Student: The target is a DUF4364 family protein.
Its sequence, possibly one domain of the full protein: MFQSINELATNKLILLYLISKIKMPLSHAQITQFIMERAYMDYFSLQQYLTELIDANLIVSQQENHKTRYIIANKGITTLEYFINRIPENIRLEIDEYIKKNRQQLKKELEITAEYIPEKHSEYMVHCKVKENDITLMDLQLSVASKEQAKKICENWRRNAQNLYGSILSSLIQNPPDE
The starting binder, which is the first baseline: SNKELLISVIRALKEAVKMGFSDEEVIEEVKEVAKKYGIEEMDEEIEFLILVALLMPAKQAMKVLDEIEEEIDEEQ

Structure prediction before any mutation:
Amino acid sequence: MFQSINELATNKLILLYLISKIKMPLSHAQITQFIMERAYMDYFSLQQYLTELIDANLIVSQQENHKTRYIIANKGITTLEYFINRIPENIRLEIDEYIKKNRQQLKKELEITAEYIPEKHSEYMVHCKVKENDITLMDLQLSVASKEQAKKICENWRRNAQNLYGSILSSLIQNPPDE
Amino acid sequence: SNKELLISVIRALKEAVKMGFSDEEVIEEVKEVAKKYGIEEMDEEIEFLILVALLMPAKQAMKVLDEIEEEIDEEQ
């Protein structure tokens, strides 16, 4: 019993690690392709584990144009941090290399924009957007009181939209940590 | 005594799952139980039990923790 449960737990941690490394919604097809190519687990187990991770609030799924995408939740990040060493080192390295090799292709599929417009009396409206394949993933509008703040927000968004999108989404989906 | 520790940890974990405790609350509850048995460092078995509680939906976690508890009791 302990051995089969330990294998199940390790496989769930593998999925958390994969989903966490990109800091953006990861599609069901991308996860499936990577997992099946490496034979980490069979297809039925993969589907079951993804459902169980959602039900345990470790990842969140979203539907866009009939496609399912996943992002790691705050609870998933915390759990992964505590137990990362239970994931075999060779598997962590394989995932890291996959992400490194494919990172630029994934970035090219994103459309990232940021601009600011002066409004009345020293106010600025900042508009930050990220789209994937013509689907708006996030569209933020912020009012700020200084041009310097507006410029900084736009520069940070352009440089780091993928991470910012993931962090914001994660924060909004999580139940508050009871404070 | 290790058997008693593990059973106490399992029971604390089941209560934490029922109450919907956060990850930090779950870990702290287990640390407090371990402290009562003179254990300051959590070993691999205790960490595995915590992992079961955190990785599984509440219903699944309860079932798995019950099964582990029964197995430990059968080793009398």
Structures and binding changes here are computed, not measured: each change reflects how a structure prediction model rates that variant's interface. Take M56D first. Does it undermine what the baseline already does well against the target?

Tutor: Yes, it is predicted to undermine it, so the baseline stays as it is. Position 56 is in the loop between the binder's third and fourth helices. Met56 sits loosely near the target's Ile5, Leu8, Lys12 and Ala56, while Asp56 has no placement the model is sure of. A likely reason is that a charged side chain suits these mostly nonpolar neighbours less well, even with Lys12 close by.

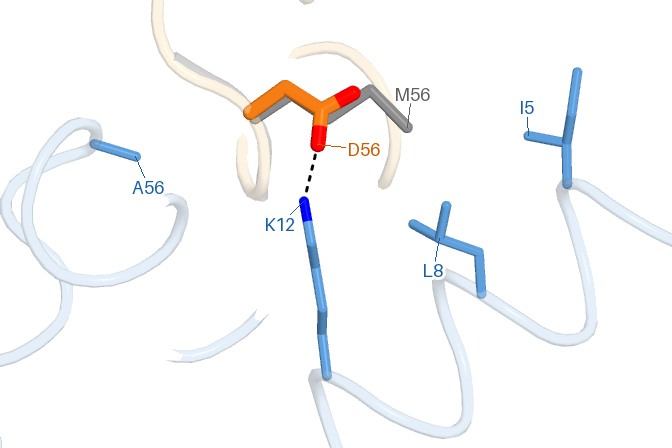
Close-up of M56D with the target's Ile5, Leu8, Lys12 and Ala56; the old side chain is gray, the new one orange and the target's residues blue. Here and below, any dashes link polar atoms that lie close in one sampled model; the discussion ignores those that don't recur across predictions.

Student: Now Q60L, near the start of the fourth helix. Is predicted binding worse or better with it?

Tutor: Worse, so the baseline is unchanged. Gln60 makes only loose contact with the target's Lys12 and Glu52; Leu60 sits firmly against Glu52. Elsewhere, the binder's Glu47 gains contact with the target's Phe83 and a salt bridge to Arg86, and Phe48 reaches Phe2, but Leu51 loses Ala9. A greasy side chain beside a charged one may be a poor match, though the contacts alone don't account for the drop.

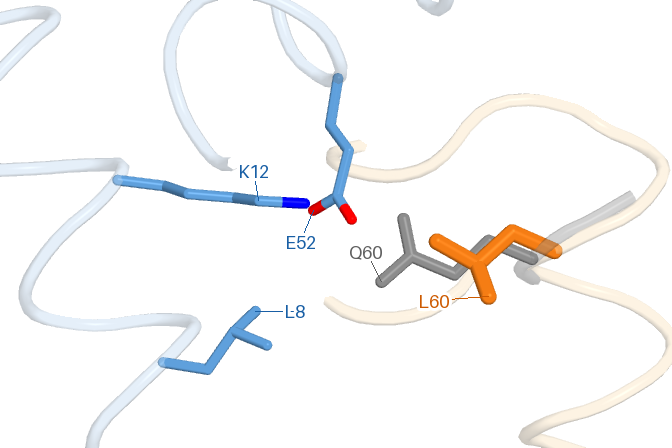
Close-up of Q60L with the target's Leu8, Lys12 and Glu52.

Student: P57E is in the same loop as Met56. Does it strengthen or weaken the modelled complex?

Tutor: It strengthens it, and the P57E design becomes the baseline. The contacts don't show why. Pro57 touches the target's Glu52, Asp55 and Ala56, whereas Glu57 keeps only Asp55, and placing acid beside acid is not an obvious gain. The binder's Asp23 also loses its hydrogen bond to the target's Thr79.

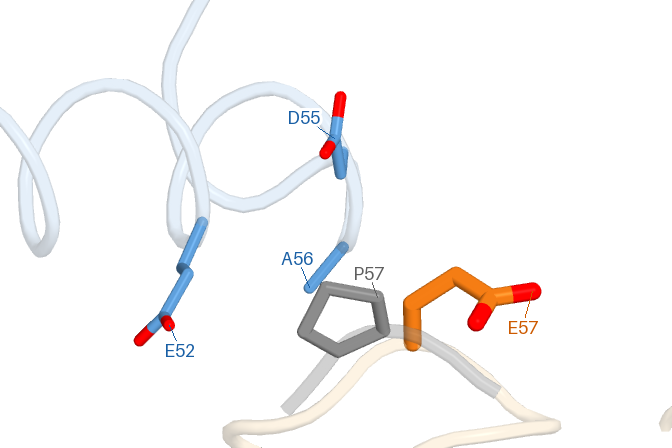
Close-up of P57E with the target's Glu52, Asp55 and Ala56.

Student: Next is D23V, on the second helix. Choose one label for its predicted effect: beneficial, detrimental or neutral.

Tutor: Beneficial, and by a large margin, so Val23 joins Glu57 in the baseline. Asp23 rests against the target's Lys75. Val23 keeps that contact and adds Thr78 and Tyr82. Around it, the binder's Ile27 reaches Phe83, Glu47 forms a salt bridge with Arg86 and Leu54 meets Thr79, while Val64 lets go of Ile5. The likely reason is that a compact nonpolar side chain suits the ring of Tyr82 better than a charged one does.

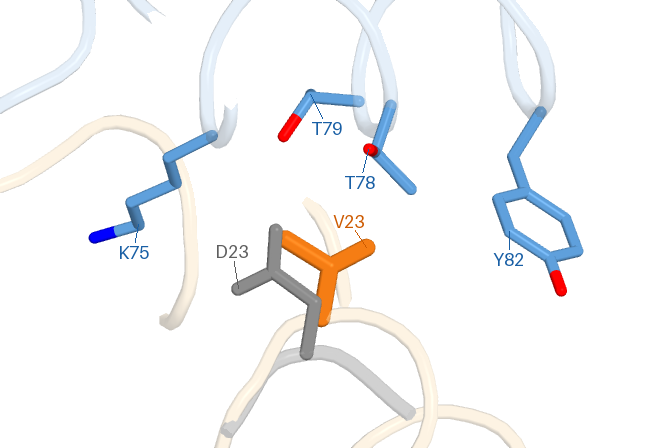
Close-up of D23V with the target's Lys75, Thr78, Thr79 and Tyr82.

Student: What about E67Q, on the fourth helix? Is this variant predicted to be worse at binding than the baseline?

Tutor: No, the two are comparable, and the baseline stays. Glu67 lies against the target's Met1, and so does Gln67. The mutation removes a charge but hardly changes the size, which suggests that the charge matters little beside an uncharged methionine.

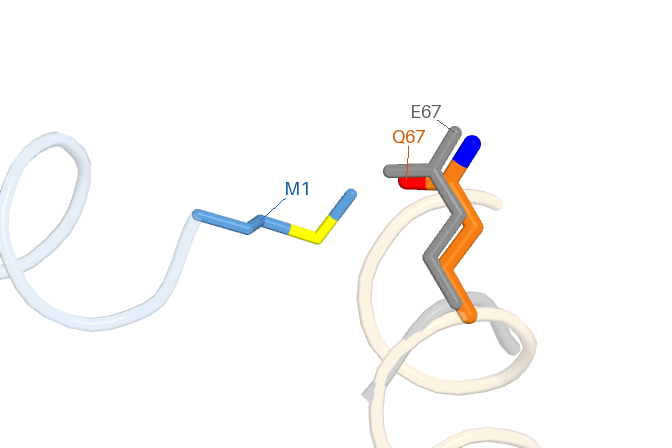
Close-up of E67Q with the target's Met1.

Student: I50S puts a small polar residue on the third helix. Does it undermine what the baseline does well?

Tutor: No, it is predicted to keep pace, without replacing the baseline. Both Ile50 and Ser50 touch the target's Phe83. The binder's Leu54 now reaches Phe83 as well, but its backbone loses a hydrogen bond to Lys75. Perhaps Leu54 makes up for the nonpolar surface that serine gives away.

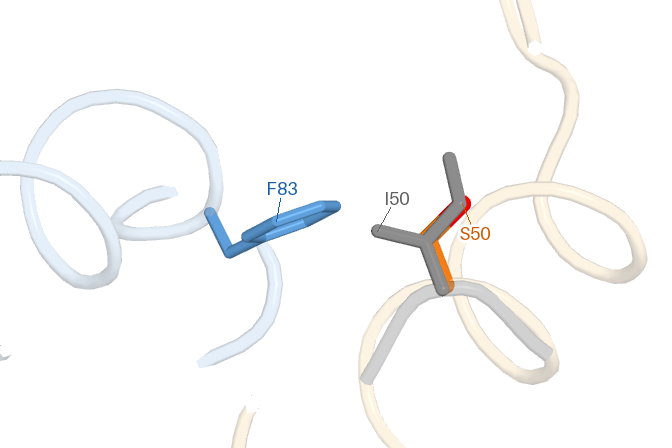
Close-up of I50S with the target's Phe83.

Student: Back to position 23, with V23P. Is predicted binding worse or better?

Tutor: Worse, so Val23 stays. Pro23 still touches the target's Lys75 and Thr78 but no longer reaches Tyr82, and the backbone hydrogen bond from the binder's Leu54 to Lys75 goes too. Both residues are nonpolar, so the lost contact with Tyr82 is the likelier cause than any change in polarity.

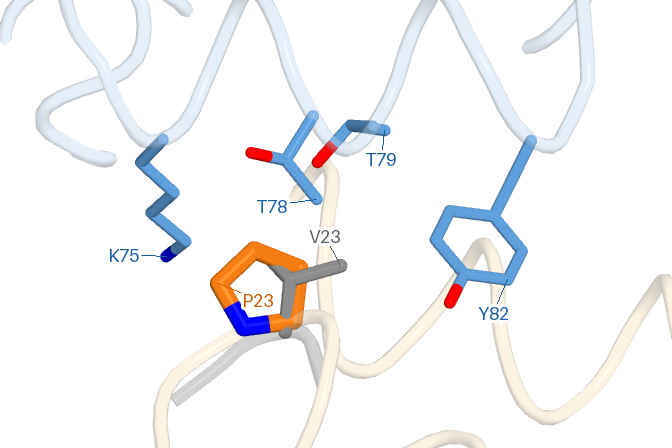
Close-up of V23P with the target's Lys75, Thr78, Thr79 and Tyr82.

Student: L55Q is near the end of the third helix. Does it strengthen or weaken the modelled complex?

Tutor: It weakens it, and the baseline keeps Leu55. Gln55 still touches the target's Ala9, Lys12 and Leu58, keeps the backbone hydrogen bond to Lys12, and adds one from its side chain to the backbone of Ala9. The binder's Ile68 gains Met1, while Leu54 loses Thr79. The new hydrogen bond apparently doesn't repay the cost of a polar group beside Ala9 and Leu58.

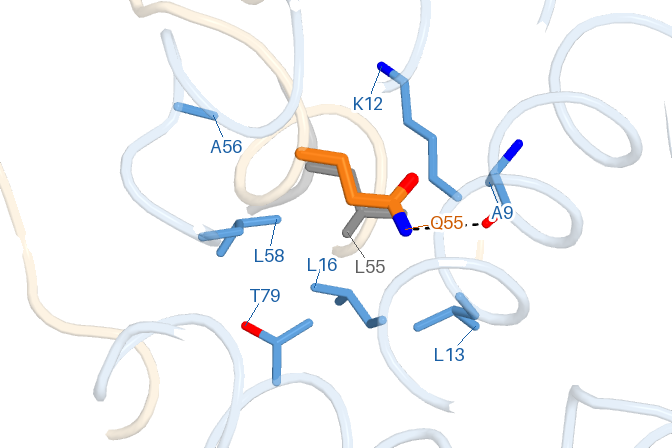
Close-up of L55Q with the target's Ala9, Lys12, Leu13, Leu16, Ala56, Leu58 and Thr79.

Student: E57F puts an aromatic ring in the loop. Which label fits its predicted effect: beneficial, detrimental or neutral?

Tutor: Detrimental, and heavily so; Glu57 stays in the baseline. Glu57 and Phe57 both touch the target's Asp55, so the contacts don't explain so large a fall. One plausible factor is that a bulky nonpolar ring gains little next to a charged aspartate.

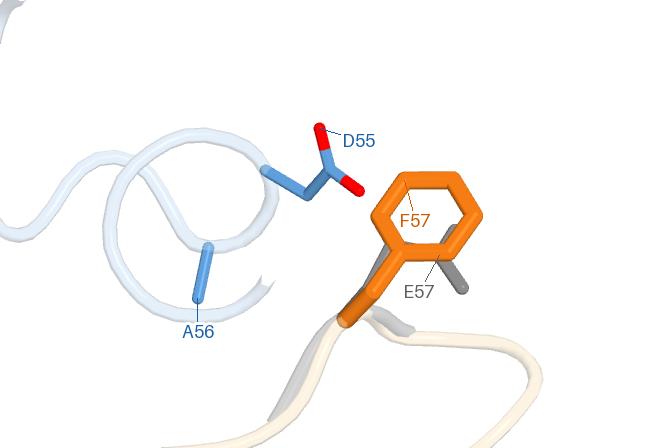
Close-up of E57F with the target's Asp55 and Ala56.

Student: I50V is a smaller step at position 50. Is this variant predicted to be worse than the baseline?

Tutor: No, they're comparable, so the baseline doesn't change. Val50 stays against the target's Phe83, as Ile50 does, and the binder's Met42 now touches that ring too. Valine is slightly smaller but still nonpolar, so a small effect is reasonable.

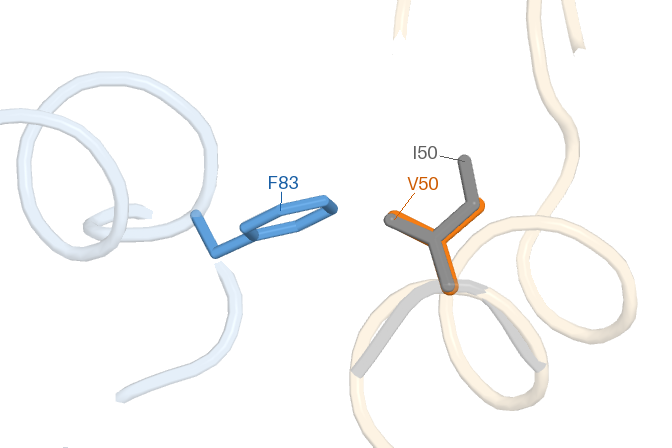
Close-up of I50V with the target's Phe83.

Student: F48I is also on the third helix. Does it undermine what the baseline already does well?

Tutor: No, it is predicted to build on it, and Ile48 enters the baseline. Phe48 and Ile48 touch the same target residues: Phe2, Ile5 and Asn6. With Ile48, the binder's Glu45 and Leu49 also reach Phe2, and Ile68 reaches Ile5. A smaller nonpolar side chain may let these neighbours come closer.

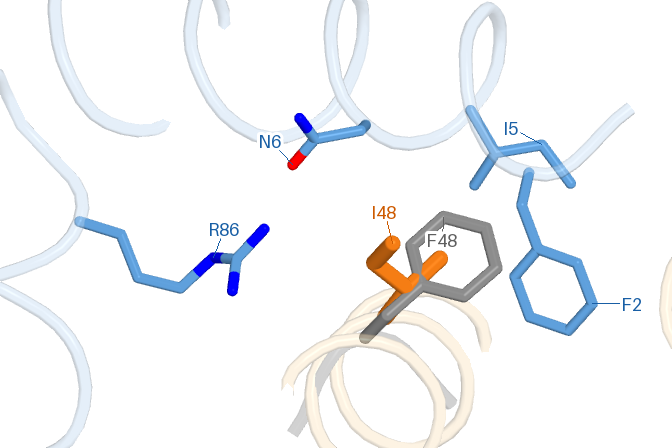
Close-up of F48I with the target's Phe2, Ile5, Asn6 and Arg86.

Student: Try E57S, in the loop again. Is predicted binding worse or better?

Tutor: Neither; it is about unchanged, and the baseline keeps Glu57. Ser57 still touches the target's Asp55, and the binder's Val52 gains Ile5. Since an uncharged serine does about as well, the negative charge of Glu57 is probably not what matters here.

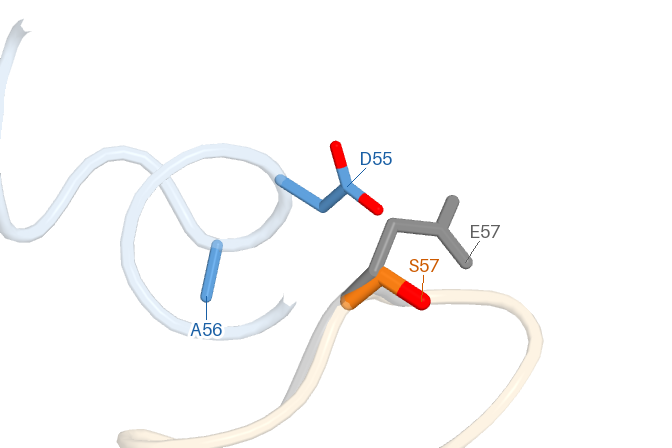
Close-up of E57S with the target's Asp55 and Ala56.

Student: I27V trims a side chain on the second helix. Does it strengthen or weaken the modelled complex?

Tutor: It does neither, so Ile27 stays. Val27 holds on to both of the target's rings that Ile27 touches, Tyr82 and Phe83. Nearby, the binder's Val23 touches Lys75 and Glu24 touches Thr78. The two side chains are alike in character, which fits the small effect.

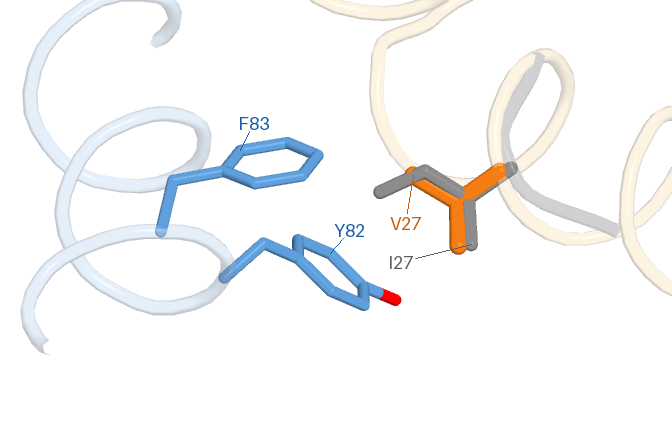
Close-up of I27V with the target's Tyr82 and Phe83.

Student: V23F goes larger at position 23. Which label fits: beneficial, detrimental or neutral?

Tutor: Detrimental, by the prediction, and the baseline keeps Val23. Phe23 stays on the target's Thr78 and Tyr82 and even adds Thr79, but the binder's Ile27 loses Phe83. The extra bulk may push its surroundings out of place, costing more than the added contact brings.

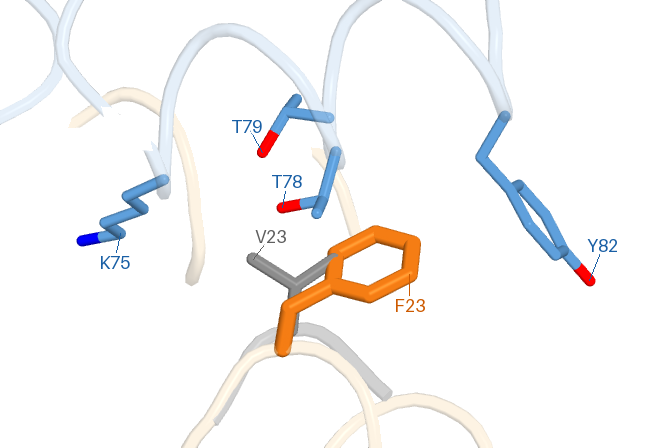
Close-up of V23F with the target's Lys75, Thr78, Thr79 and Tyr82.

Student: E67Y returns to the fourth helix. Is the variant predicted to be worse than the baseline?

Tutor: No, they're comparable, and the baseline stands. In this baseline Glu67 only grazes the target's Met1. Tyr67 sits firmly against it, and the binder's Glu71 joins in. More contact brings no predicted gain, so this edge of the interface seems to count for little.

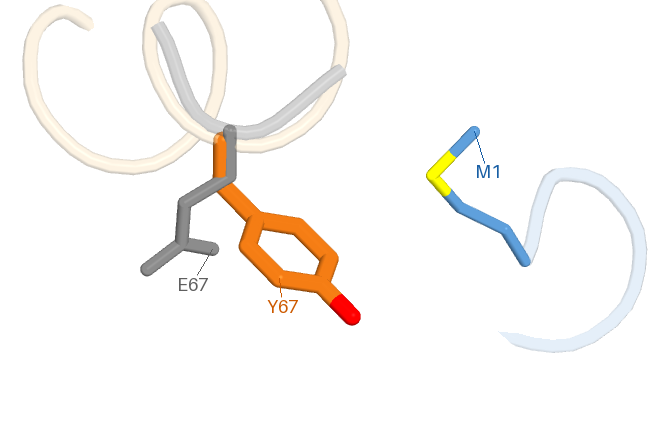
Close-up of E67Y with the target's Met1.

Student: E47L removes a charge from the third helix. Does it undermine what the baseline does well?

Tutor: No, it is predicted to keep pace, and Glu47 stays in the baseline. Glu47 touches the target's Phe83 and forms a salt bridge with Arg86; Leu47 is only loosely near both. The binder's Glu44 takes up a salt bridge with Arg86, Val23 gains Lys75 and Leu54 gains Phe83, though Ile27 loses Phe83. The replacement salt bridge may be what keeps the balance.

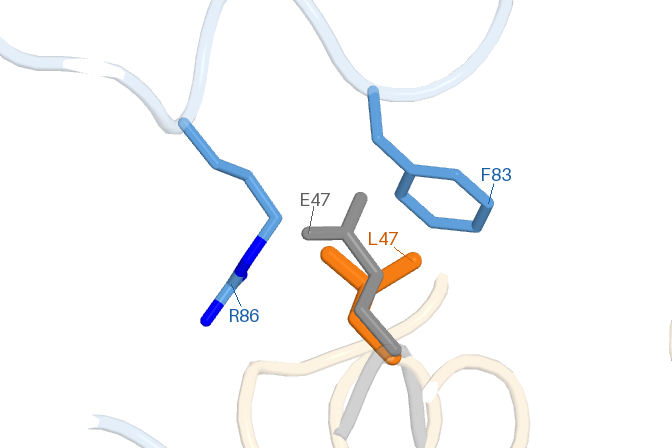
Close-up of E47L with the target's Phe83 and Arg86.

Student: And L54H, one turn before the end of the third helix? Is predicted binding worse or better?

Tutor: Much worse, so the baseline keeps Leu54. Leu54 touches the target's Thr79, and its backbone hydrogen-bonds to Lys75. His54 has neither, only loose contacts with Ala56, Leu58, Lys75 and Thr79. The binder's Ile27 also loses Phe83 and Leu55 loses Leu58, while Glu71 gains Met1. Swapping a nonpolar side chain for a more polar ring probably costs packing here.

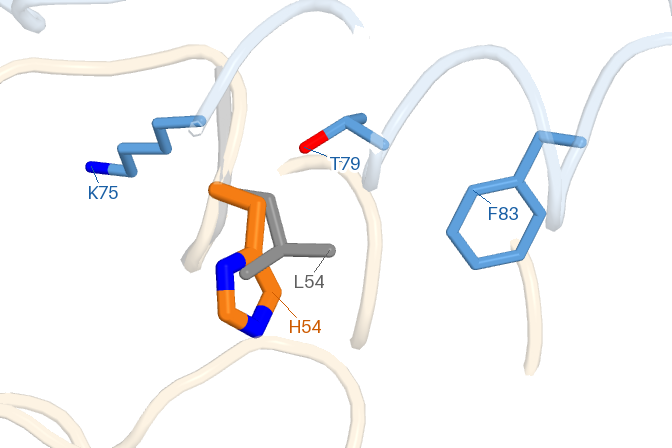
Close-up of L54H with the target's Lys75, Thr79 and Phe83.

Student: Which design is the overall best, then?

Tutor: The baseline carrying P57E, D23V and F48I, which is predicted to bind far better than the starting design.
Its sequence: SNKELLISVIRALKEAVKMGFSVEEVIEEVKEVAKKYGIEEMDEEIEILILVALLMEAKQAMKVLDEIEEEIDEEQ

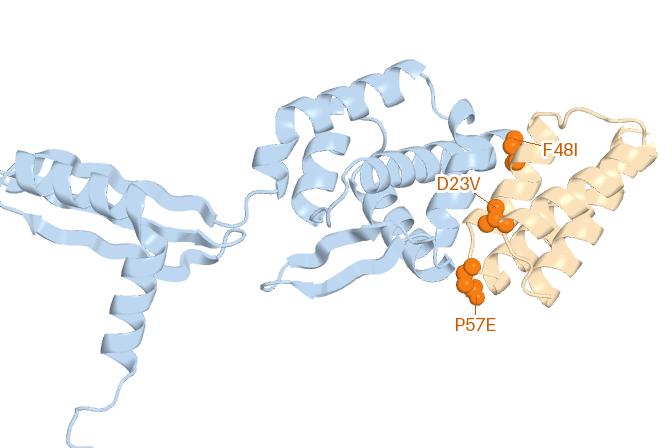
The whole final complex, with the target pale blue, the binder pale orange and the side chains that differ from the start shown as orange spheres.

Student: So what does this target want from a binder?

Tutor: The predictions favor a nonpolar face on the binder's second and third helices. At position 23, use a compact nonpolar side chain against the target's Thr78 and Tyr82: valine is favored over aspartate, proline and phenylalanine. Position 27 accepts isoleucine or valine against Tyr82 and Phe83. At 48, isoleucine is favored over phenylalanine beside Phe2, Ile5 and Asn6.

Keep leucine at 54 and 55, where the polar replacements tried are predicted to hurt, and avoid aspartate at 56. Leu51, which touches Ala9, Leu13, Phe83 and Arg86, looks central too, but no mutation tests it.

In the loop, position 57 does equally well with glutamate or serine; avoid phenylalanine, and prefer glutamate to proline, though the contacts don't explain why. At 60, glutamine is favored over leucine. Positions 47, 50 and 67 tolerate the changes tried, so they offer freedom more than gain. An acid near Arg86 is reasonable, but Glu47 itself isn't essential in the model. The broader lesson is to match size and polarity to the neighbours, because extra contacts alone don't reliably bring a better prediction.